Interviewer: The target is RNA polymerase sigma factor SigV, from bacteria.

Target sequence: MIMNVYLVYQKYNKDFVSFAKSITYNEDRAVDLVQDTYVAALEREEIFANMNEYQIKGWFFTTIKNKNIDNIRKQAKLTYLENDEIFEGYGDFEESAVIRILLEKLPPNNRRVLLLKYKMSLNSSEIGKILGISPSTVRSRLSASLKILKNRLWEE

Starting binder: DDDDDDDEEKLKRYIRKMEELLEELEKLKEEGTDDLDEVDDLADEMLSVLLEMIYNVDDDEDRKYAKEVRRILDEFIEVYDELFKEIERRER

Folding the sequences together gives this model.
Amino acid sequence: MIMNVYLVYQKYNKDFVSFAKSITYNEDRAVDLVQDTYVAALEREEIFANMNEYQIKGWFFTTIKNKNIDNIRKQAKLTYLENDEIFEGYGDFEESAVIRILLEKLPPNNRRVLLLKYKMSLNSSEIGKILGISPSTVRSRLSASLKILKNRLWEE
Amino acid sequence: DDDDDDDEEKLKRYIRKMEELLEELEKLKEEGTDDLDEVDDLADEMLSVLLEMIYNVDDDEDRKYAKEVRRILDEFIEVYDELFKEIERRER
Repeated sequence: MIMNVYLVYQKYNKDFVSFAKSITYNEDRAVDLVQDTYVAALEREEIFANMNEYQIKGWFFTTIKNKNIDNIRKQAKLTYLENDEIFEGYGDFEESAVIRILLEKLPPNNRRVLLLKYKMSLNSSEIGKILGISPSTVRSRLSASLKILKNRLWEE
Repeated sequence: DDDDDDDEEKLKRYIRKMEELLEELEKLKEEGTDDLDEVDDLADEMLSVLLEMIYNVDDDEDRKYAKEVRRILDEFIEVYDELFKEIERRER
């Protein structure tokens, strides 16, 4: 049980940190957020007893998202953040070879939206809250990503 | 995994699914939908189908159906963008 949570944390740590960097706008906060999520997993080991590796991974992303939403609300009282710099720490996502190949071909901003849609099944409003951008921007980035994928079908 | 015999059938299944997603999106446009979650779900499914198709189907098979896939994607993207513009107008 706990070994599975540890293995998921270790195997996907880069993906968790990359995701957290994309939504916290701060590398140190991203590392802390991922570590806080692992601590939360250890405190609630019983919920993972019947989960497979991918369900545990999904729980990590969801929990990182929820913790960051709380941080965004606190930060929104103090400052407004422009979203362009949220994307600087975009790292590799190693869930599958297909995802990795396509993500390498996309602009970082679009890649982040695709990660959240593909891996977390989030709608544009939820992604916007996580990334600190409008739902309109999320939808625009998805549309641009589909256009890029369309063009890649021929360049193989 | 499944190799040569499945690739053309896999591609045809992906294309049929893409057509279904386009038809659903066109239906939402004709109905004048305000349900953005449903539109987002269709876009998410289209993305998933594209990713699976690109990974699972050889380049030669992709070229056989390239024109149809591009047509479906162009139409889907156009309808999606039009609904997106309508949403922006309503937010005002």

Designer: Every structure and effect discussed here comes from computational prediction, not from measurement.

Interviewer: What does changing the binder's leucine 36 to isoleucine do?

Designer: It is predicted to be harmless, with no gain, so the incumbent stays. Leu36, in helix 2, rests against the target's Arg139, which isoleucine only grazes. The binder's Asp40 loses its salt bridge to that arginine while Glu88 gains one, perhaps compensating.

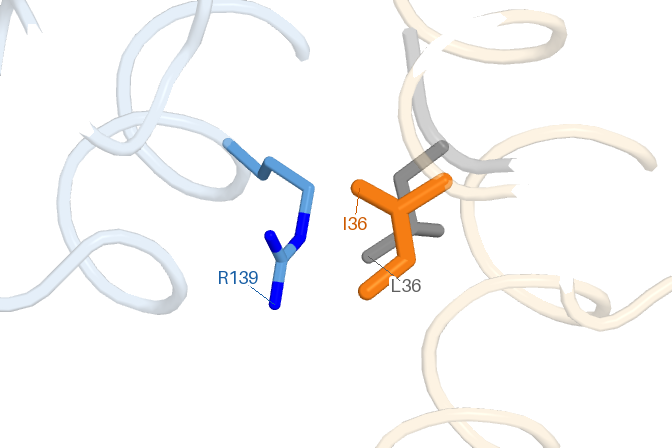
Leucine 36 to isoleucine beside Arg139, with the old side chain gray, the new one orange and target residues blue. Only one of the repeated predictions is pictured each time, with dashes for its possible hydrogen bonds; the text follows the consensus of the predictions, so the two can differ.

Interviewer: And tyrosine 80 to arginine?

Designer: The predicted effect is negative. In helix 3, Tyr80 lies against the target's Arg139 and Ser143. The candidate cannot be placed reliably, so repulsion between the arginines is only a guess.

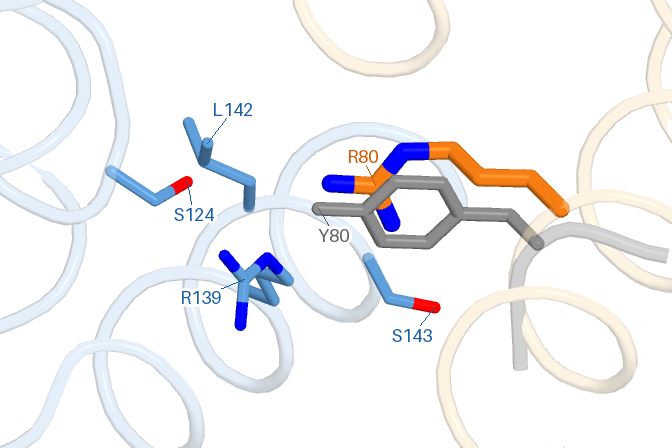
Tyrosine 80 to arginine, with the target's Arg139, Leu142 and Ser143.

Interviewer: What about arginine 70 to methionine?

Designer: That gives a predicted loss. Arg70, also in helix 3, touches the target's Lys150. With methionine the binder's position is uncertain, so contacts cannot explain the result.

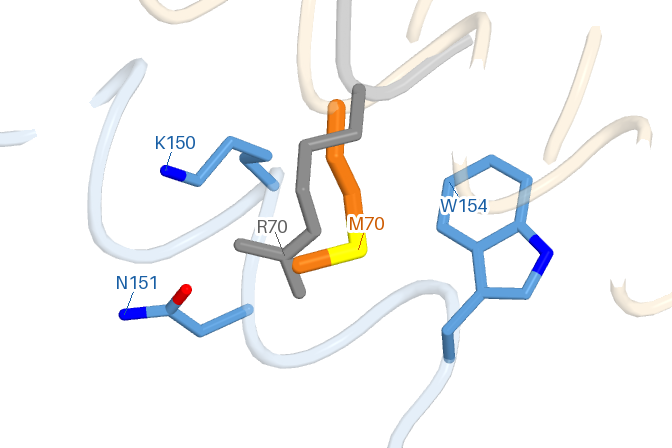
Arginine 70 to methionine, with the target's Lys150, Asn151 and Trp154.

Interviewer: Tyrosine 55 to lysine?

Designer: This is predicted to boost binding greatly, and the candidate becomes the incumbent. Tyr55, in helix 2, meets the target's Val98, whereas lysine lies along Ser96 and Ile99. A slender, flexible chain may fit there better than a ring.

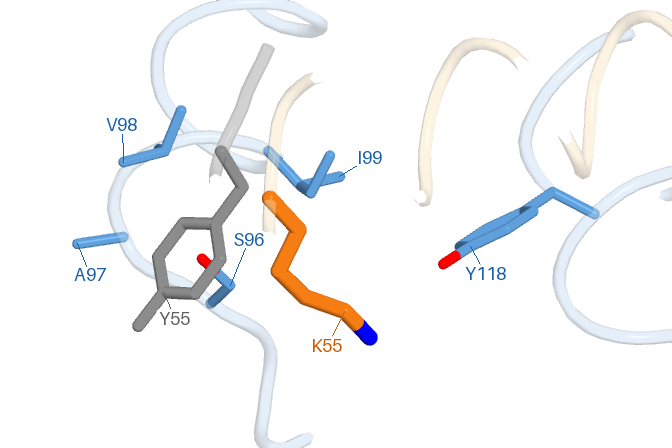
Tyrosine 55 to lysine, with the target's Ser96, Val98 and Ile99.

Interviewer: How does glutamate 88 to aspartate fare?

Designer: It is predicted to be harmful. Glu88, late in helix 3, hydrogen-bonds to the target's Ser136 and forms a salt bridge with Arg139. Aspartate keeps only the hydrogen bond, probably because it is too short to reach the arginine.

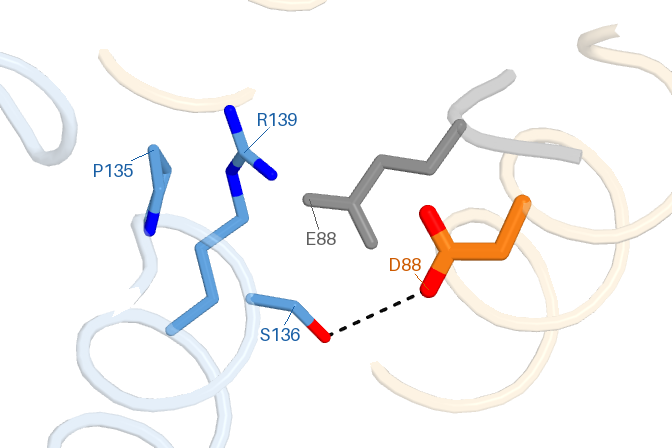
Glutamate 88 to aspartate, with the target's Ser136 and Arg139.

Interviewer: Suppose we combine leucine 47 to phenylalanine, alanine 66 to glycine and tyrosine 80 to phenylalanine.

Designer: The predicted loss is large. Phe47, in helix 2, adds the target's Tyr118 and Leu149 to leucine's partners, Leu114 and Leu146. But Gly66 nearly loses the target's Trp154, Phe80 leaves Arg139, and the binder's Lys55 lifts off Ser96 and Ile99. Glycine can also destabilize a helix, though no single mutation can be blamed.

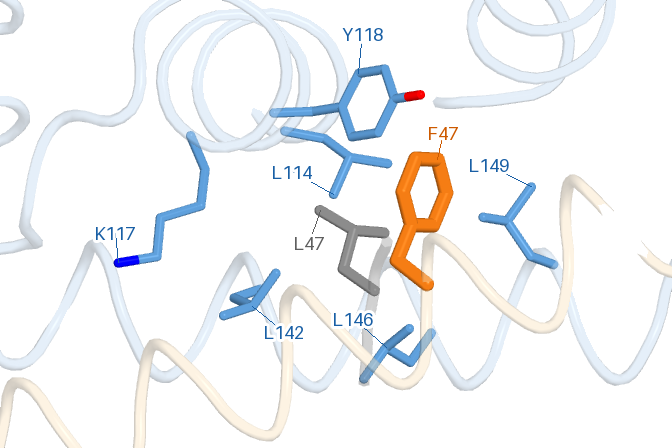
Leucine 47 to phenylalanine, with the target's Leu114, Tyr118, Leu146 and Leu149.

Interviewer: What happens with leucine 73 to arginine?

Designer: It is predicted to diminish binding sharply. Leu73, in helix 3, leans on the target's Lys150. No dependable arrangement emerges for the candidate, but a positive charge may be unwelcome beside that lysine.

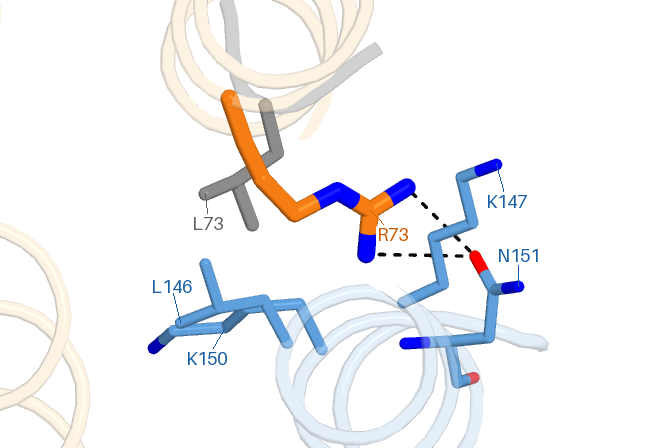
Leucine 73 to arginine, with the target's Leu146, Lys147 and Lys150.

Interviewer: And arginine 70 to glutamine?

Designer: The predicted effect is positive, so Gln70 joins Lys55 in the incumbent. Glutamine keeps arginine's contact with the target's Lys150 and adds Trp154, which the binder's Val69 releases. Given methionine's result, I infer that removing the charge is not enough, and that a neutral but polar side chain suits this spot.

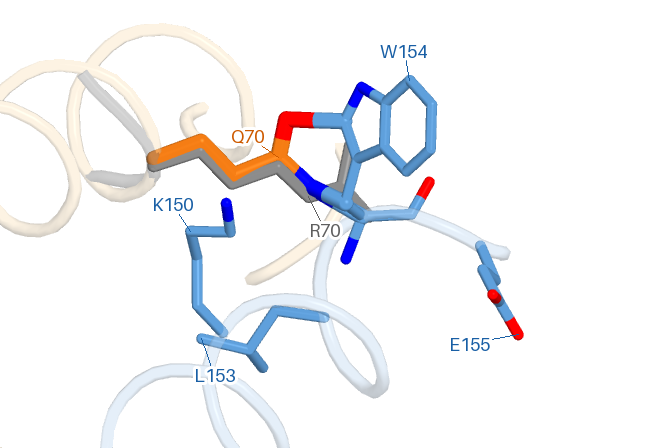
Arginine 70 to glutamine, with the target's Lys150 and Trp154.

Interviewer: What does leucine 36 to isoleucine do in this incumbent?

Designer: Here it brings a large predicted loss. Again isoleucine scarcely reaches the target's Arg139, and the binder's Asp40 loses its salt bridge there. This time Glu88 gains nothing in exchange, which may explain why the same mutation fares differently.

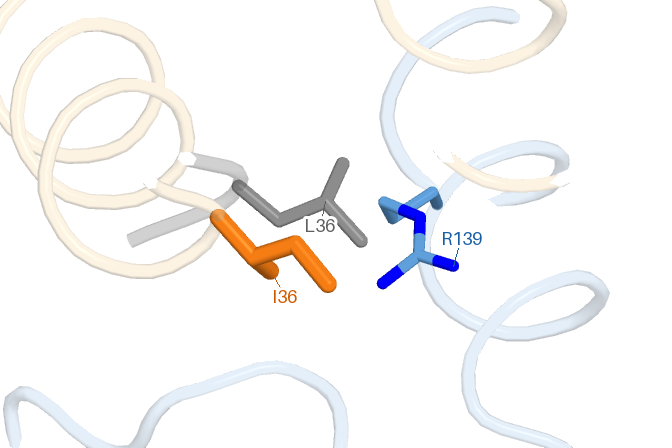
Leucine 36 to isoleucine, with the target's Arg139.

Interviewer: Leucine 36 to serine, then?

Designer: The predicted effect is strongly negative. Serine makes no lasting contact with the target, and the binder's Leu47 slips off the target's Leu142. In this background, leucine's shape and reach seem to matter for covering Arg139.

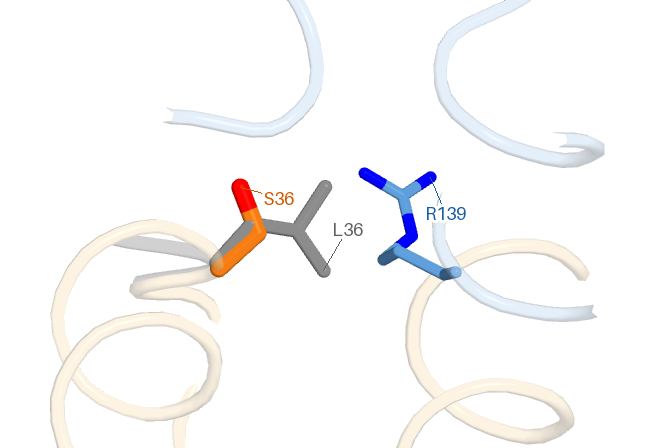
Leucine 36 to serine, with the target's Arg139.

Interviewer: How about phenylalanine 84 to arginine?

Designer: The predicted effect is neutral, and the incumbent stands. This helix 3 position keeps touching the target's Arg139 and adds Ser140. The binder's Asp81 gains a salt bridge to the target's Lys147 while Tyr80 leaves Arg139, so the changes may cancel.

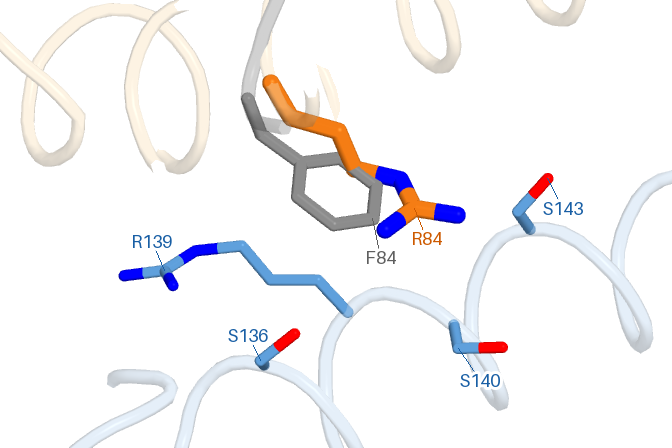
Phenylalanine 84 to arginine, with the target's Arg139 and Ser140.

Interviewer: Take leucine 50 to alanine, methionine 53 to isoleucine and glutamate 88 to lysine together.

Designer: They are predicted to be very harmful. In helix 2, Ala50 gives up the target's Leu149, and Ile53 touches Trp154 where methionine touches Leu153. Lys88 loses the hydrogen bond to Ser136 and the salt bridge to Arg139. Reversing that charge is a plausible cause, but it is not isolated.

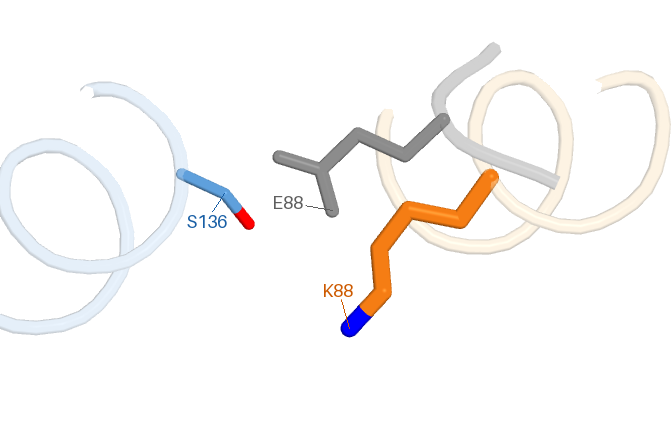
Glutamate 88 to lysine near the target's Ser136, with the old binder laid onto the new pose.

Interviewer: What of leucine 47 to glutamate, isoleucine 54 to histidine and glutamate 88 to serine?

Designer: The set is predicted to diminish binding severely. The binder shifts, and Glu47 trades the target's Leu114, Leu142 and Leu146 for a salt bridge to Lys117 and a hydrogen bond to Ser145. His54 keeps Leu153 but swaps Leu102 for Val98, and Ser88 disengages. The new polar bonds apparently cannot repay the combined losses.

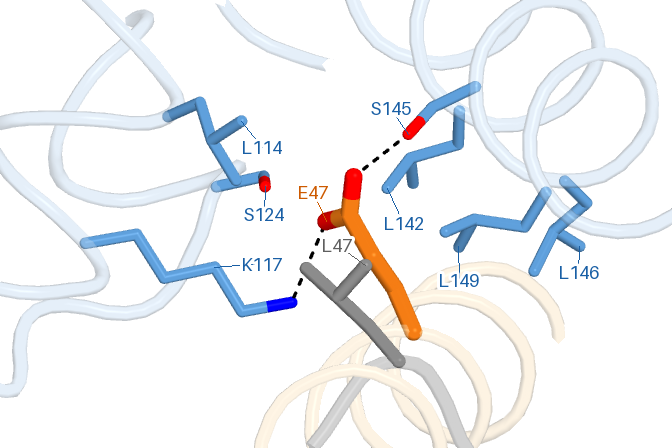
Leucine 47 to glutamate, with the target's Leu114, Lys117, Leu142, Ser145 and Leu146.

Interviewer: And aspartate 44 to glutamate, lysine 55 to arginine and leucine 73 to tyrosine?

Designer: A large predicted loss results. Glu44, in helix 2, exchanges a salt bridge with the target's Lys117 for a hydrogen bond to Ser121. Arg55 bonds to the target's Glu95 and Tyr118, and Tyr73 extends from Lys150 to Leu146 and Trp154. However, the binder moves, parting its Leu47 from Leu142 and its Leu50 from Leu149. The larger side chains may together disturb the fit.

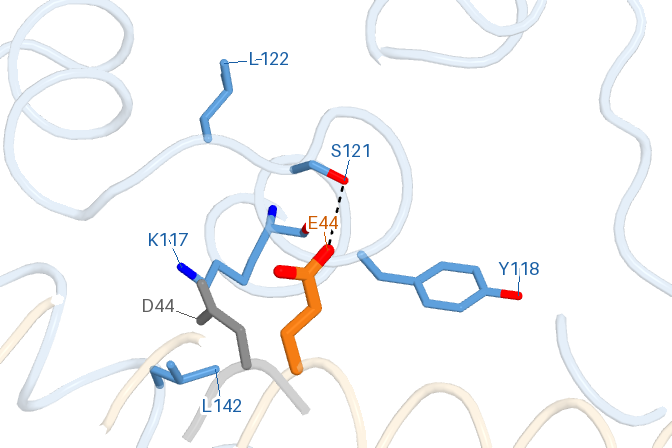
Aspartate 44 to glutamate, with the target's Lys117 and Ser121.

Interviewer: What about isoleucine 54 to valine, aspartate 59 to leucine and aspartate 62 to arginine?

Designer: These are predicted to be helpful, and they all enter the incumbent. Val54 keeps the target's Leu102, drops Leu153 and gains Val98 and Ile99. Neither aspartate, early in helix 3, engages the target consistently. Now Leu59 lies along its Trp154, Glu155 and Glu156, while Arg62 touches Trp154 and hydrogen-bonds to the Leu153 backbone. Enclosing the tryptophan and removing negative charge near this acidic tail could both help, but the credit belongs to the set.

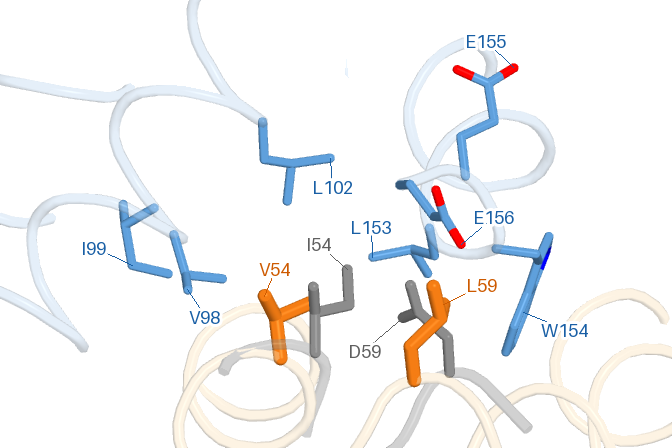
Isoleucine 54 to valine and aspartate 59 to leucine, with the target's Val98, Ile99, Leu102, Trp154, Glu155 and Glu156.

Interviewer: And alanine 66 to lysine?

Designer: It is predicted to be harmless but no improvement, so alanine stays. Either residue touches the target's Trp154, and the longer chain finds no new partner.

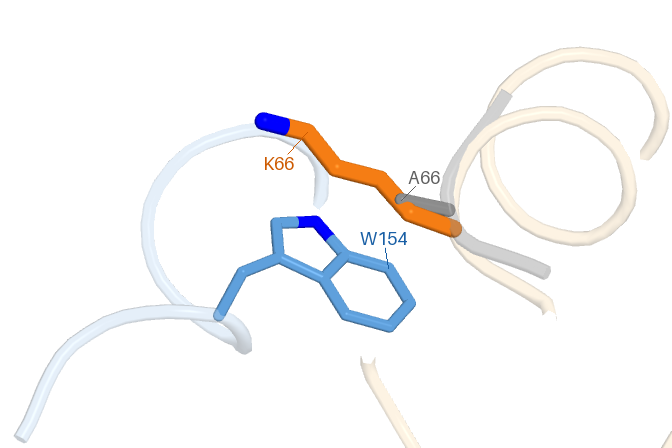
Alanine 66 to lysine, with the target's Trp154.

Interviewer: Which design is best overall?

Designer: The incumbent carrying Val54, Lys55, Leu59, Arg62 and Gln70. Its modelled interface is confident, and its predicted gain over the start is large.

Final binder: DDDDDDDEEKLKRYIRKMEELLEELEKLKEEGTDDLDEVDDLADEMLSVLLEMVKNVDLDERRKYAKEVQRILDEFIEVYDELFKEIERRER

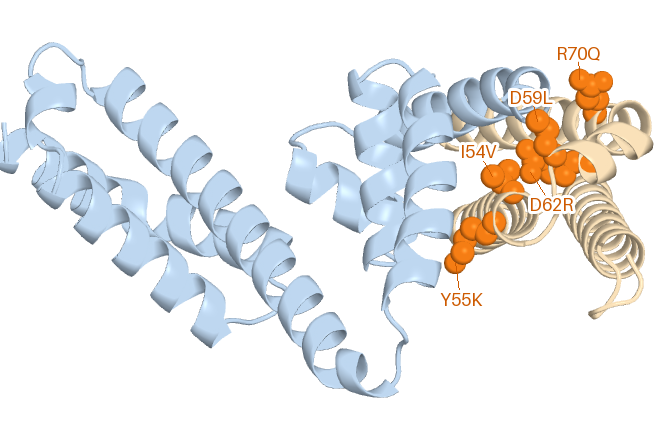
The final complex, with the target pale blue, the binder pale orange and side chains that differ from the start as orange spheres.

Interviewer: So what does this target want from a binder?

Designer: The predictions favor nonpolar side chains at binder positions 47, 51 and 54, facing the target's Val98, Ile99, Leu102, Leu114 and Tyr118, with lysine rather than tyrosine at 55. Around the target's Trp154, they favor a neutral, polar Gln70 and, as a set with Val54, Leu59 and Arg62.

The target's positive residues pair with binder acids: Arg139 with Asp40, Lys117 with Asp44, Lys150 with Asp74 and Lys147 with Asp81. The predictions also favor leucine at binder positions 36 and 73, and glutamate over aspartate at 88, while 66 and 84 tolerate a long, basic side chain. They disfavor arginine at 73 or 80, methionine at 70, and combinations that trade hydrophobic contacts for polar bonds.